Interviewer: The target is a bacterial two-component system response regulator: MSSRVVLLVEDNERNLKLARDVLEYAGFTVLVATTGEEAVATAQSSAPDVILMDLQLPGIDGHAALSLLRADSSTWHIPVVALTAFAMAQDRDRALAAGFDGYLEKPISVRSFPDQVRAHLRTEDPR

The starting antibody Fv, numbered sequentially along each chain, is: VH: QVQLQESGGGLVNLGGSMTLSCVASGFTFDDYSFSWVRQTPEKTLELVAAITPGNGRTYYPDTLKGRVTISRDNAKKTLYLQMSSLNFEDTALYYCARLNHRSSYYDYWGQGTTVTVSS VL: DIELTQSPPSLPVSLGDQVSISCRSSQSLTRSNGKNVLHWYLQKPGQSPKLVIYKVSNRASGVPDRFSGSGSGTDFTLKISRVAAEDLGLYFCSQGLVISITFGSGTKLEIK

Modelled complex:
Amino acid sequence: MSSRVVLLVEDNERNLKLARDVLEYAGFTVLVATTGEEAVATAQSSAPDVILMDLQLPGIDGHAALSLLRADSSTWHIPVVALTAFAMAQDRDRALAAGFDGYLEKPISVRSFPDQVRAHLRTEDPR
Amino acid sequence: QVQLQESGGGLVNLGGSMTLSCVASGFTFDDYSFSWVRQTPEKTLELVAAITPGNGRTYYPDTLKGRVTISRDNAKKTLYLQMSSLNFEDTALYYCARLNHRSSYYDYWGQGTTVTVSS
Amino acid sequence: DIELTQSPPSLPVSLGDQVSISCRSSQSLTRSNGKNVLHWYLQKPGQSPKLVIYKVSNRASGVPDRFSGSGSGTDFTLKISRVAAEDLGLYFCSQGLVISITFGSGTKLEIK
Repeated sequence: MSSRVVLLVEDNERNLKLARDVLEYAGFTVLVATTGEEAVATAQSSAPDVILMDLQLPGIDGHAALSLLRADSSTWHIPVVALTAFAMAQDRDRALAAGFDGYLEKPISVRSFPDQVRAHLRTEDPR
Repeated sequence: QVQLQESGGGLVNLGGSMTLSCVASGFTFDDYSFSWVRQTPEKTLELVAAITPGNGRTYYPDTLKGRVTISRDNAKKTLYLQMSSLNFEDTALYYCARLNHRSSYYDYWGQGTTVTVSS
Repeated sequence: DIELTQSPPSLPVSLGDQVSISCRSSQSLTRSNGKNVLHWYLQKPGQSPKLVIYKVSNRASGVPDRFSGSGSGTDFTLKISRVAAEDLGLYFCSQGLVISITFGSGTKLEIK
């Protein structure tokens, strides 16, 4: 009966509220981080099922945060999906080449966002 | 009950290649990370390779990169280790081990399969 | 890589003795949440390693309370009060902080 845990990493208050509200309505437990450092610390302490990572963050950016997550044995397995502004195909290509497990364009689609996130979840992760 | 069983070891010539297998049962194989860990004749334990759940991201120690490959077949619940350019330091007992993600320890190990590199 | 140095390499004992095994890490094993990611395994003759203590001081399931662990940062100790015959074998410390998991050199607990 436990809900799946999403760590949402986004520094924009409006984007955070929208994404969080949509995911919580869809039945997810949502943890929030607003910097790259906070994202890494929260992932290490809370072991989320998936991380949604804005590439442009204050402090260390999303790529640097990904590198730290991949080096830590408690977090290297967690899927990390890049959140990217609708703009550059080159930025999407770089994110996937850097080792993100997927990407989602901002602004999120309320209708499709929960299923897009579910596509990165495993059947069961022993916590 | 959780079981891991390695196979594929044996005698191999210097410079040769071989593939080890580890068959898993009693748990949802797809959801776990695994490692190959070897024990040398001096009883030293060394990480050889690791793989994450699902389609699997891999990790290799720098000293082994380029000549070992870990892979998984989730349908067969089987973990593989391919090794090439074998040298005498590769002589060891090879274990597959399941990682406990929460605490970062190996909670289940197989019985091991022995690889002996000879000239 | 994070190097783990165990001492002593061999520890001859009589049954009933109290013993301590030391593990020293080349760098701190403290994660950002304050937890130290240092584990202890026992390998009995002819068997694979089995977890005894995880994250410094937590006993694995089925491990008797005569086993205890302590330490932080870079210095860690496994203590066994009243050594029993089933406690004999090769002990390894291991760090699980980073994906390049490493093991100590081992301590053989054996009868005098």

Designer: All structures and binding outcomes here are computed, not measured.

Interviewer: Is binding lower or higher after VH Y59F?

Designer: Neither; it is predicted to be essentially the same. Either ring at this CDR-H2 position rests against the target's W76, so the hydroxyl seems dispensable. The starting design remains the incumbent, which only an improvement replaces.

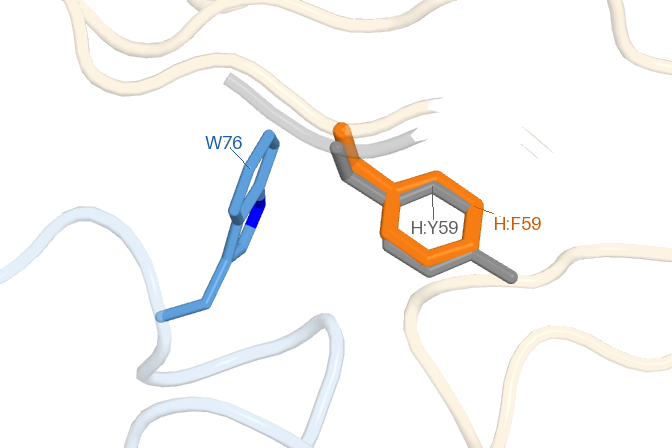
VH Y59F beside target W76, with the old side chain gray, the new one orange and target residues blue. Here and below, any dashes link polar atoms that lie close in one sampled model; some don't hold up in repeat predictions, and the text doesn't count them.

Interviewer: Suppose someone swaps in VH S104R. Is that an upgrade?

Designer: No, a large predicted downgrade. The CDR-H3 serine hydrogen-bonds to target S73, whereas with arginine no reliable binding arrangement emerges. The long, charged side chain probably cannot fit there.

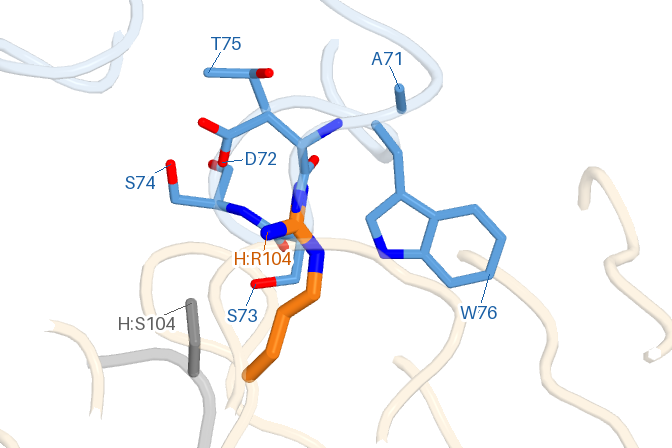
VH S104R laid onto the earlier pose, near target A71 through W76.

Interviewer: Does VL S32T strengthen or weaken the complex?

Designer: Neither, in the predictions. Threonine keeps a hydroxyl at this CDR-L1 position, and with it the hydrogen bond to target Q44. Elsewhere, VH Y32 loses contact with target P126 at no apparent cost.

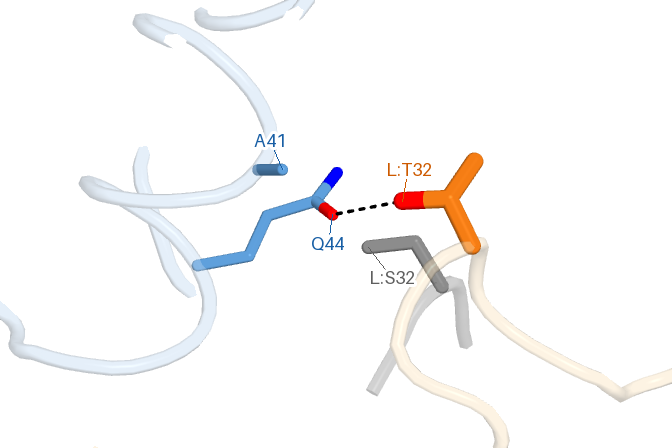
VL S32T near target A41 and Q44.

Interviewer: How do VH Y59V and VL L97G together affect the thermodynamic favourability of binding?

Designer: It is predicted to go down. Valine still reaches target W76, but with less surface than a ring offers. In CDR-L3, glycine loses the backbone hydrogen bond that leucine makes with target S73, perhaps because the loop becomes more flexible. Either mutation could be responsible.

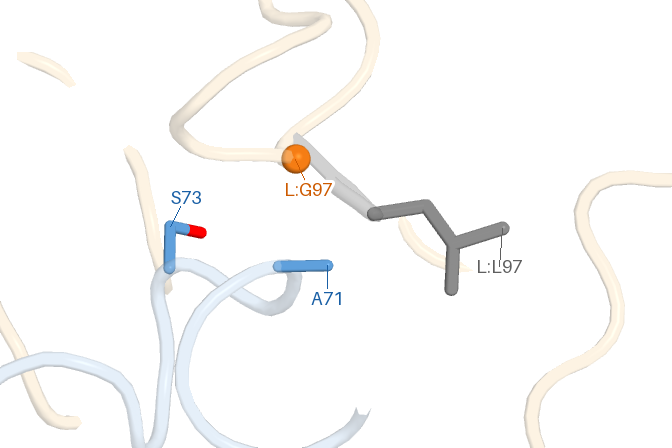
VL L97G near target A71 and S73, with the old binder laid onto the new pose.

Interviewer: Is binding preserved in the VL S32W variant?

Designer: Yes, modelled binding is essentially preserved. Tryptophan lies against target E37, V40 and L68, and the hydrogen bond to Q44 now comes from its backbone. This spot evidently has room for bulk, but the added contact brings no net gain.

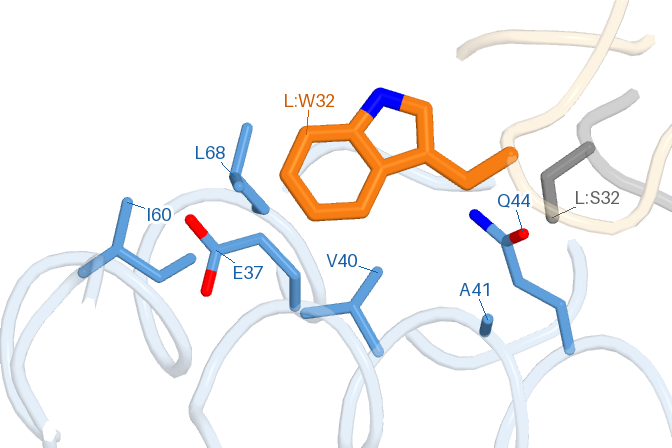
VL S32W among target E37, V40, Q44 and L68.

Interviewer: If VL I99V is made, does binding suffer?

Designer: No, predicted binding actually improves. This CDR-L3 residue keeps its backbone hydrogen bond to target A71 and its packing against A71 and W76, while no longer pressing against S73. Valine is one carbon smaller and may fit more comfortably, though the contacts don't establish that. This variant becomes the incumbent.

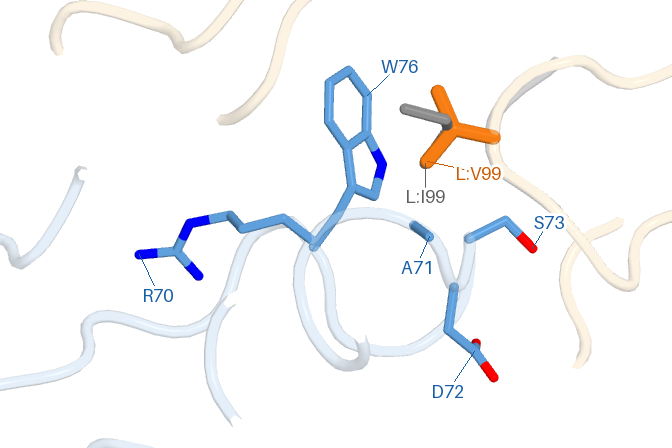
VL I99V near target A71, S73 and W76.

Interviewer: Is binding lower or higher after VH R57S with VH R102N?

Designer: The prediction is lower. In CDR-H2, R57 forms a salt bridge with target D101, hydrogen-bonds to the W76 backbone and lies along R70 and W76. Serine manages only a hydrogen bond to R70. In CDR-H3, position 102 trades glancing contact with target S45 and S74 for contact with R127. VL R31 also loses its salt bridge to target D72. The lost bridges plausibly matter, but the mutations can't be judged separately.

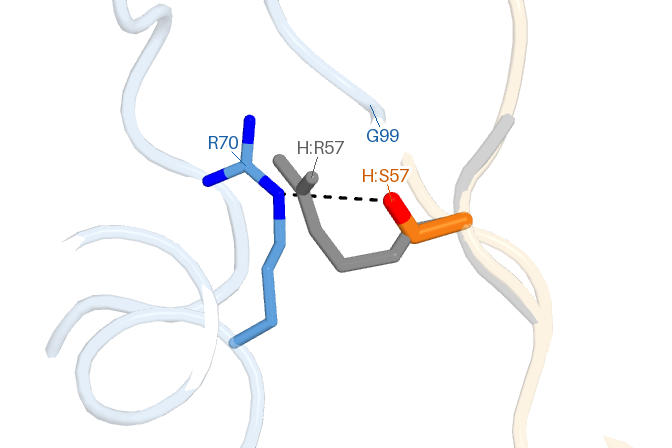
VH R57S near target R70 and G99, with the old binder laid onto the new pose.

Interviewer: Would VH D31E be an upgrade?

Designer: No, more of a wash in the predictions. The CDR-H1 aspartate sits against target R122, while the longer glutamate only brushes R122, T123 and E124. Keeping the negative charge may be enough, or this contact may contribute little.

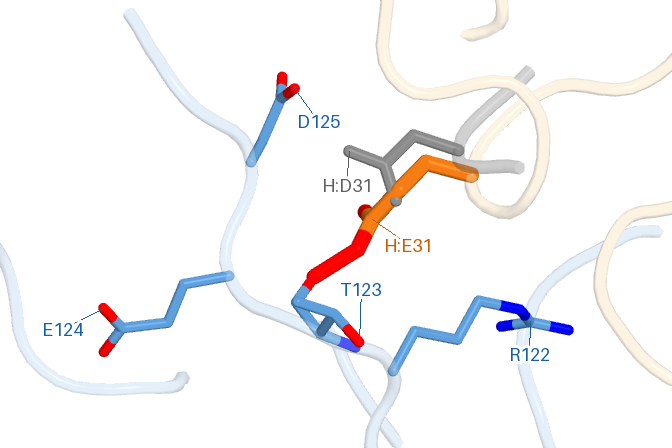
VH D31E near target R122 through D125.

Interviewer: Do VH H101Y and VL V98S together strengthen or weaken the complex?

Designer: They are predicted to weaken it. The CDR-H3 tyrosine keeps histidine's contact with target H77, reaches P126 and hydrogen-bonds to R122. Position 98, in CDR-L3, hardly meets the target before or after. Meanwhile, VL R31 loses its salt bridge to target D72, and VL S32 its hydrogen bond to Q44. Those losses may outweigh the gains, though which mutation causes them is unclear.

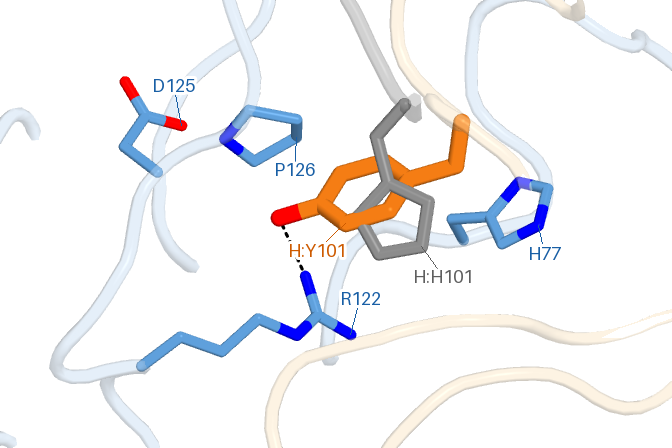
VH H101Y near target H77, R122 and P126, with the old binder laid onto the new pose.

Interviewer: What happens to the favourability of binding with VH Y59T and VL V99I?

Designer: Computed favourability goes down. Threonine still touches target W76, but without an aromatic face. Isoleucine again presses against S73 and here loses its side-chain contact with A71. Since that reverses the earlier improvement, the decline can't be pinned on threonine.

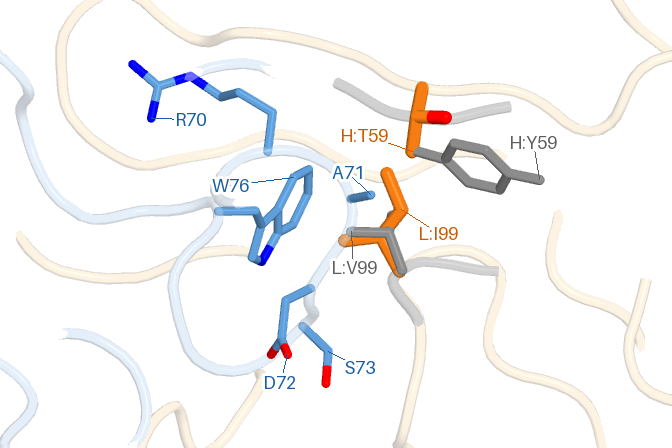
VL V99I and VH Y59T near target A71, S73 and W76.

Interviewer: Is binding preserved with VH I51F?

Designer: No, it is predicted to be reduced. Both residues at this CDR-H2 position only graze target W76, so the contacts don't explain it. The larger ring might disturb the loop's internal packing.

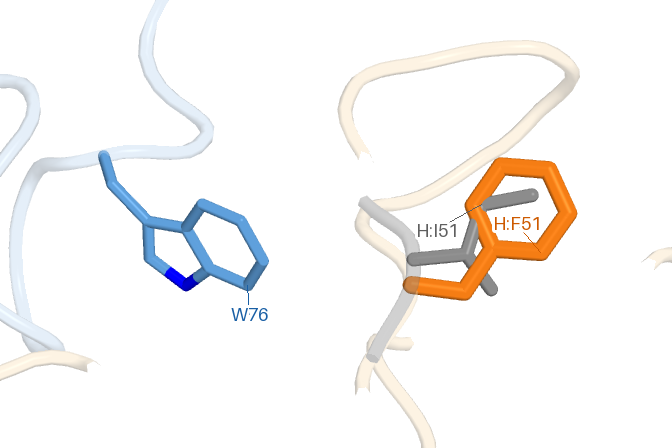
VH I51F near target W76.

Interviewer: Would binding suffer with VH R57L?

Designer: Yes, modelled binding suffers. Leucine keeps the packing against target R70 and W76, but loses the D101 salt bridge and the hydrogen bond to the W76 backbone. Those polar interactions seem worth more than the cost of placing arginine near the positively charged R70.

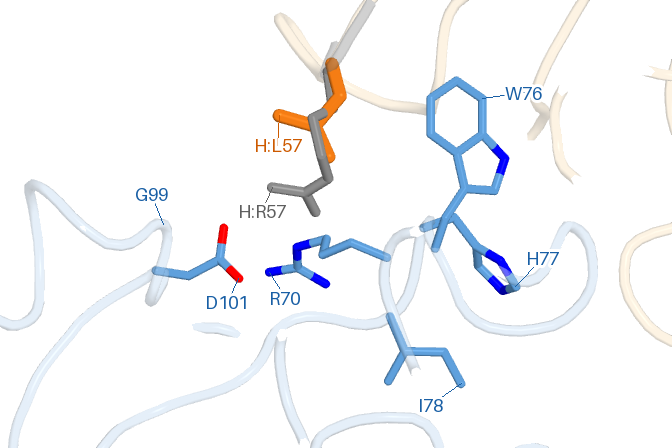
VH R57L near target R70, W76 and D101.

Interviewer: Is binding lower or higher after VH S104Y with VL V99W?

Designer: It is predicted to be far lower, with no dependable docked structure. In the incumbent, the serine hydrogen-bonds to target S73 and the S74 backbone, and the valine nestles against A71 and W76. Large rings probably crowd this loop, although either mutation alone might do the damage.

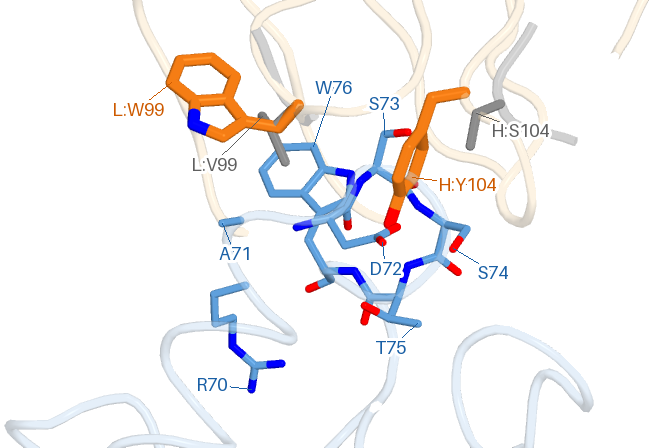
VL V99W and VH S104Y laid onto the earlier pose, near target R70 through W76.

Interviewer: Suppose someone swaps in VH R57N. Is that an upgrade?

Designer: No, a predicted downgrade. Asparagine touches target R70 but gives up the interactions with W76 and D101. Elsewhere, VL S32 and VL V99 lose their hydrogen bonds to target Q44 and A71. Polarity alone seems insufficient without arginine's reach and charge.

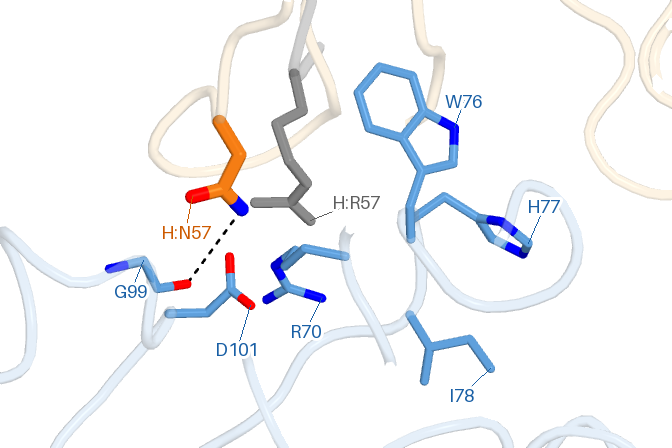
VH R57N near target R70, W76 and D101.

Interviewer: Do VH L99F and VH H101F together strengthen or weaken the complex?

Designer: They are predicted to strengthen it. In CDR-H3, L99 only skims target S73 and W76, whereas F99 settles against S73. F101 keeps histidine's contact with target H77, using a less polar ring. VL R31 also gains a hydrogen bond to S73. Snugger packing is a plausible reason, but the credit belongs to the pair. This variant becomes the incumbent.

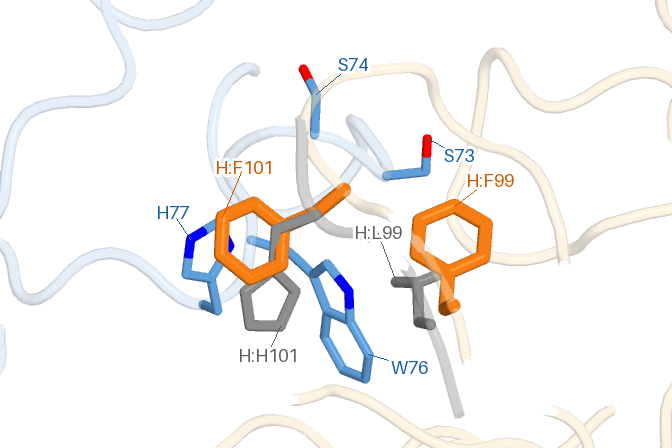
VH H101F and VH L99F near target S73, W76 and H77.

Interviewer: How does VH D30S affect the favourability of binding?

Designer: It is essentially unaffected in the predictions. The CDR-H1 aspartate is only marginally in contact with target R122, as serine is with R122 and E124, so this peripheral charge seems unnecessary.

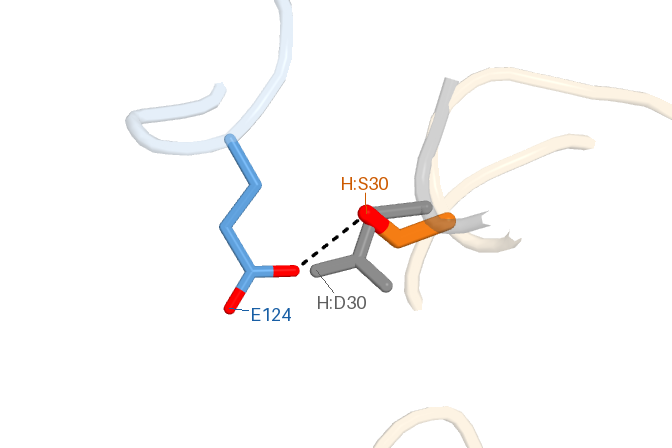
VH D30S near target E124.

Interviewer: Is binding preserved when VH D30S is combined with VH S103N?

Designer: Yes, predicted binding is essentially preserved. Position 30 again just brushes target R122, and neither serine nor asparagine at position 103 in CDR-H3 makes lasting contact with the target. The incumbent stays.

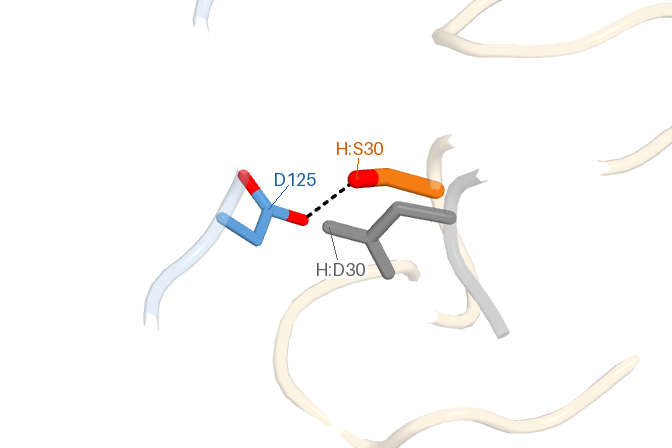
VH D30S near target D125.

Interviewer: Which design is best overall?

Designer: The one carrying VL I99V, VH L99F and VH H101F. It is predicted to bind far better than the start, and its interface is modelled with confidence. Its sequence is: VH: QVQLQESGGGLVNLGGSMTLSCVASGFTFDDYSFSWVRQTPEKTLELVAAITPGNGRTYYPDTLKGRVTISRDNAKKTLYLQMSSLNFEDTALYYCARFNFRSSYYDYWGQGTTVTVSS VL: DIELTQSPPSLPVSLGDQVSISCRSSQSLTRSNGKNVLHWYLQKPGQSPKLVIYKVSNRASGVPDRFSGSGSGTDFTLKISRVAAEDLGLYFCSQGLVVSITFGSGTKLEIK

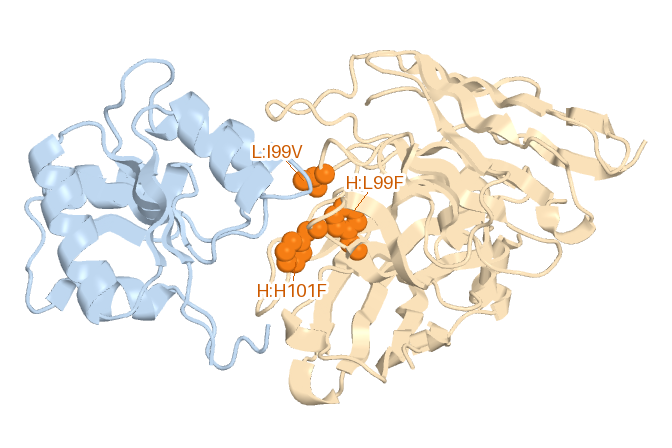
The final complex, with the target pale blue, the binder pale orange and side chains that differ from the start as orange spheres.

Interviewer: What does this target want from a binder?

Designer: The predictions favor a close fit around the target's stretch from R70 to H77. Target W76 is enclosed by VH A50, T52, R57 and Y59 and by VL V99. At VH 59, either tyrosine or phenylalanine serves. At VL 99, valine is preferred to isoleucine. Phenylalanines at VH 99 and 101 are favored as a pair, against target S73 and H77.

Polar contacts hold that fit in place. VH 57 favors arginine to reach target D101, VL R31 pairs with D72, and VH 104 favors a small serine that hydrogen-bonds to S73. The backbone of VL G96, L97 and V99 bonds to target S73 and A71.

The predictions argue against bulk at VH 104, phenylalanine at VH 51 and short or uncharged replacements at VH 57. Tryptophan at VL 99, glycine at VL 97 and small residues at VH 59 are suspect, though each appears only alongside another mutation. VH 30, 31 and 103 and VL 32 tolerate the changes tried without gaining from them, so extra contact at the rim is no substitute for the fit around the central loop.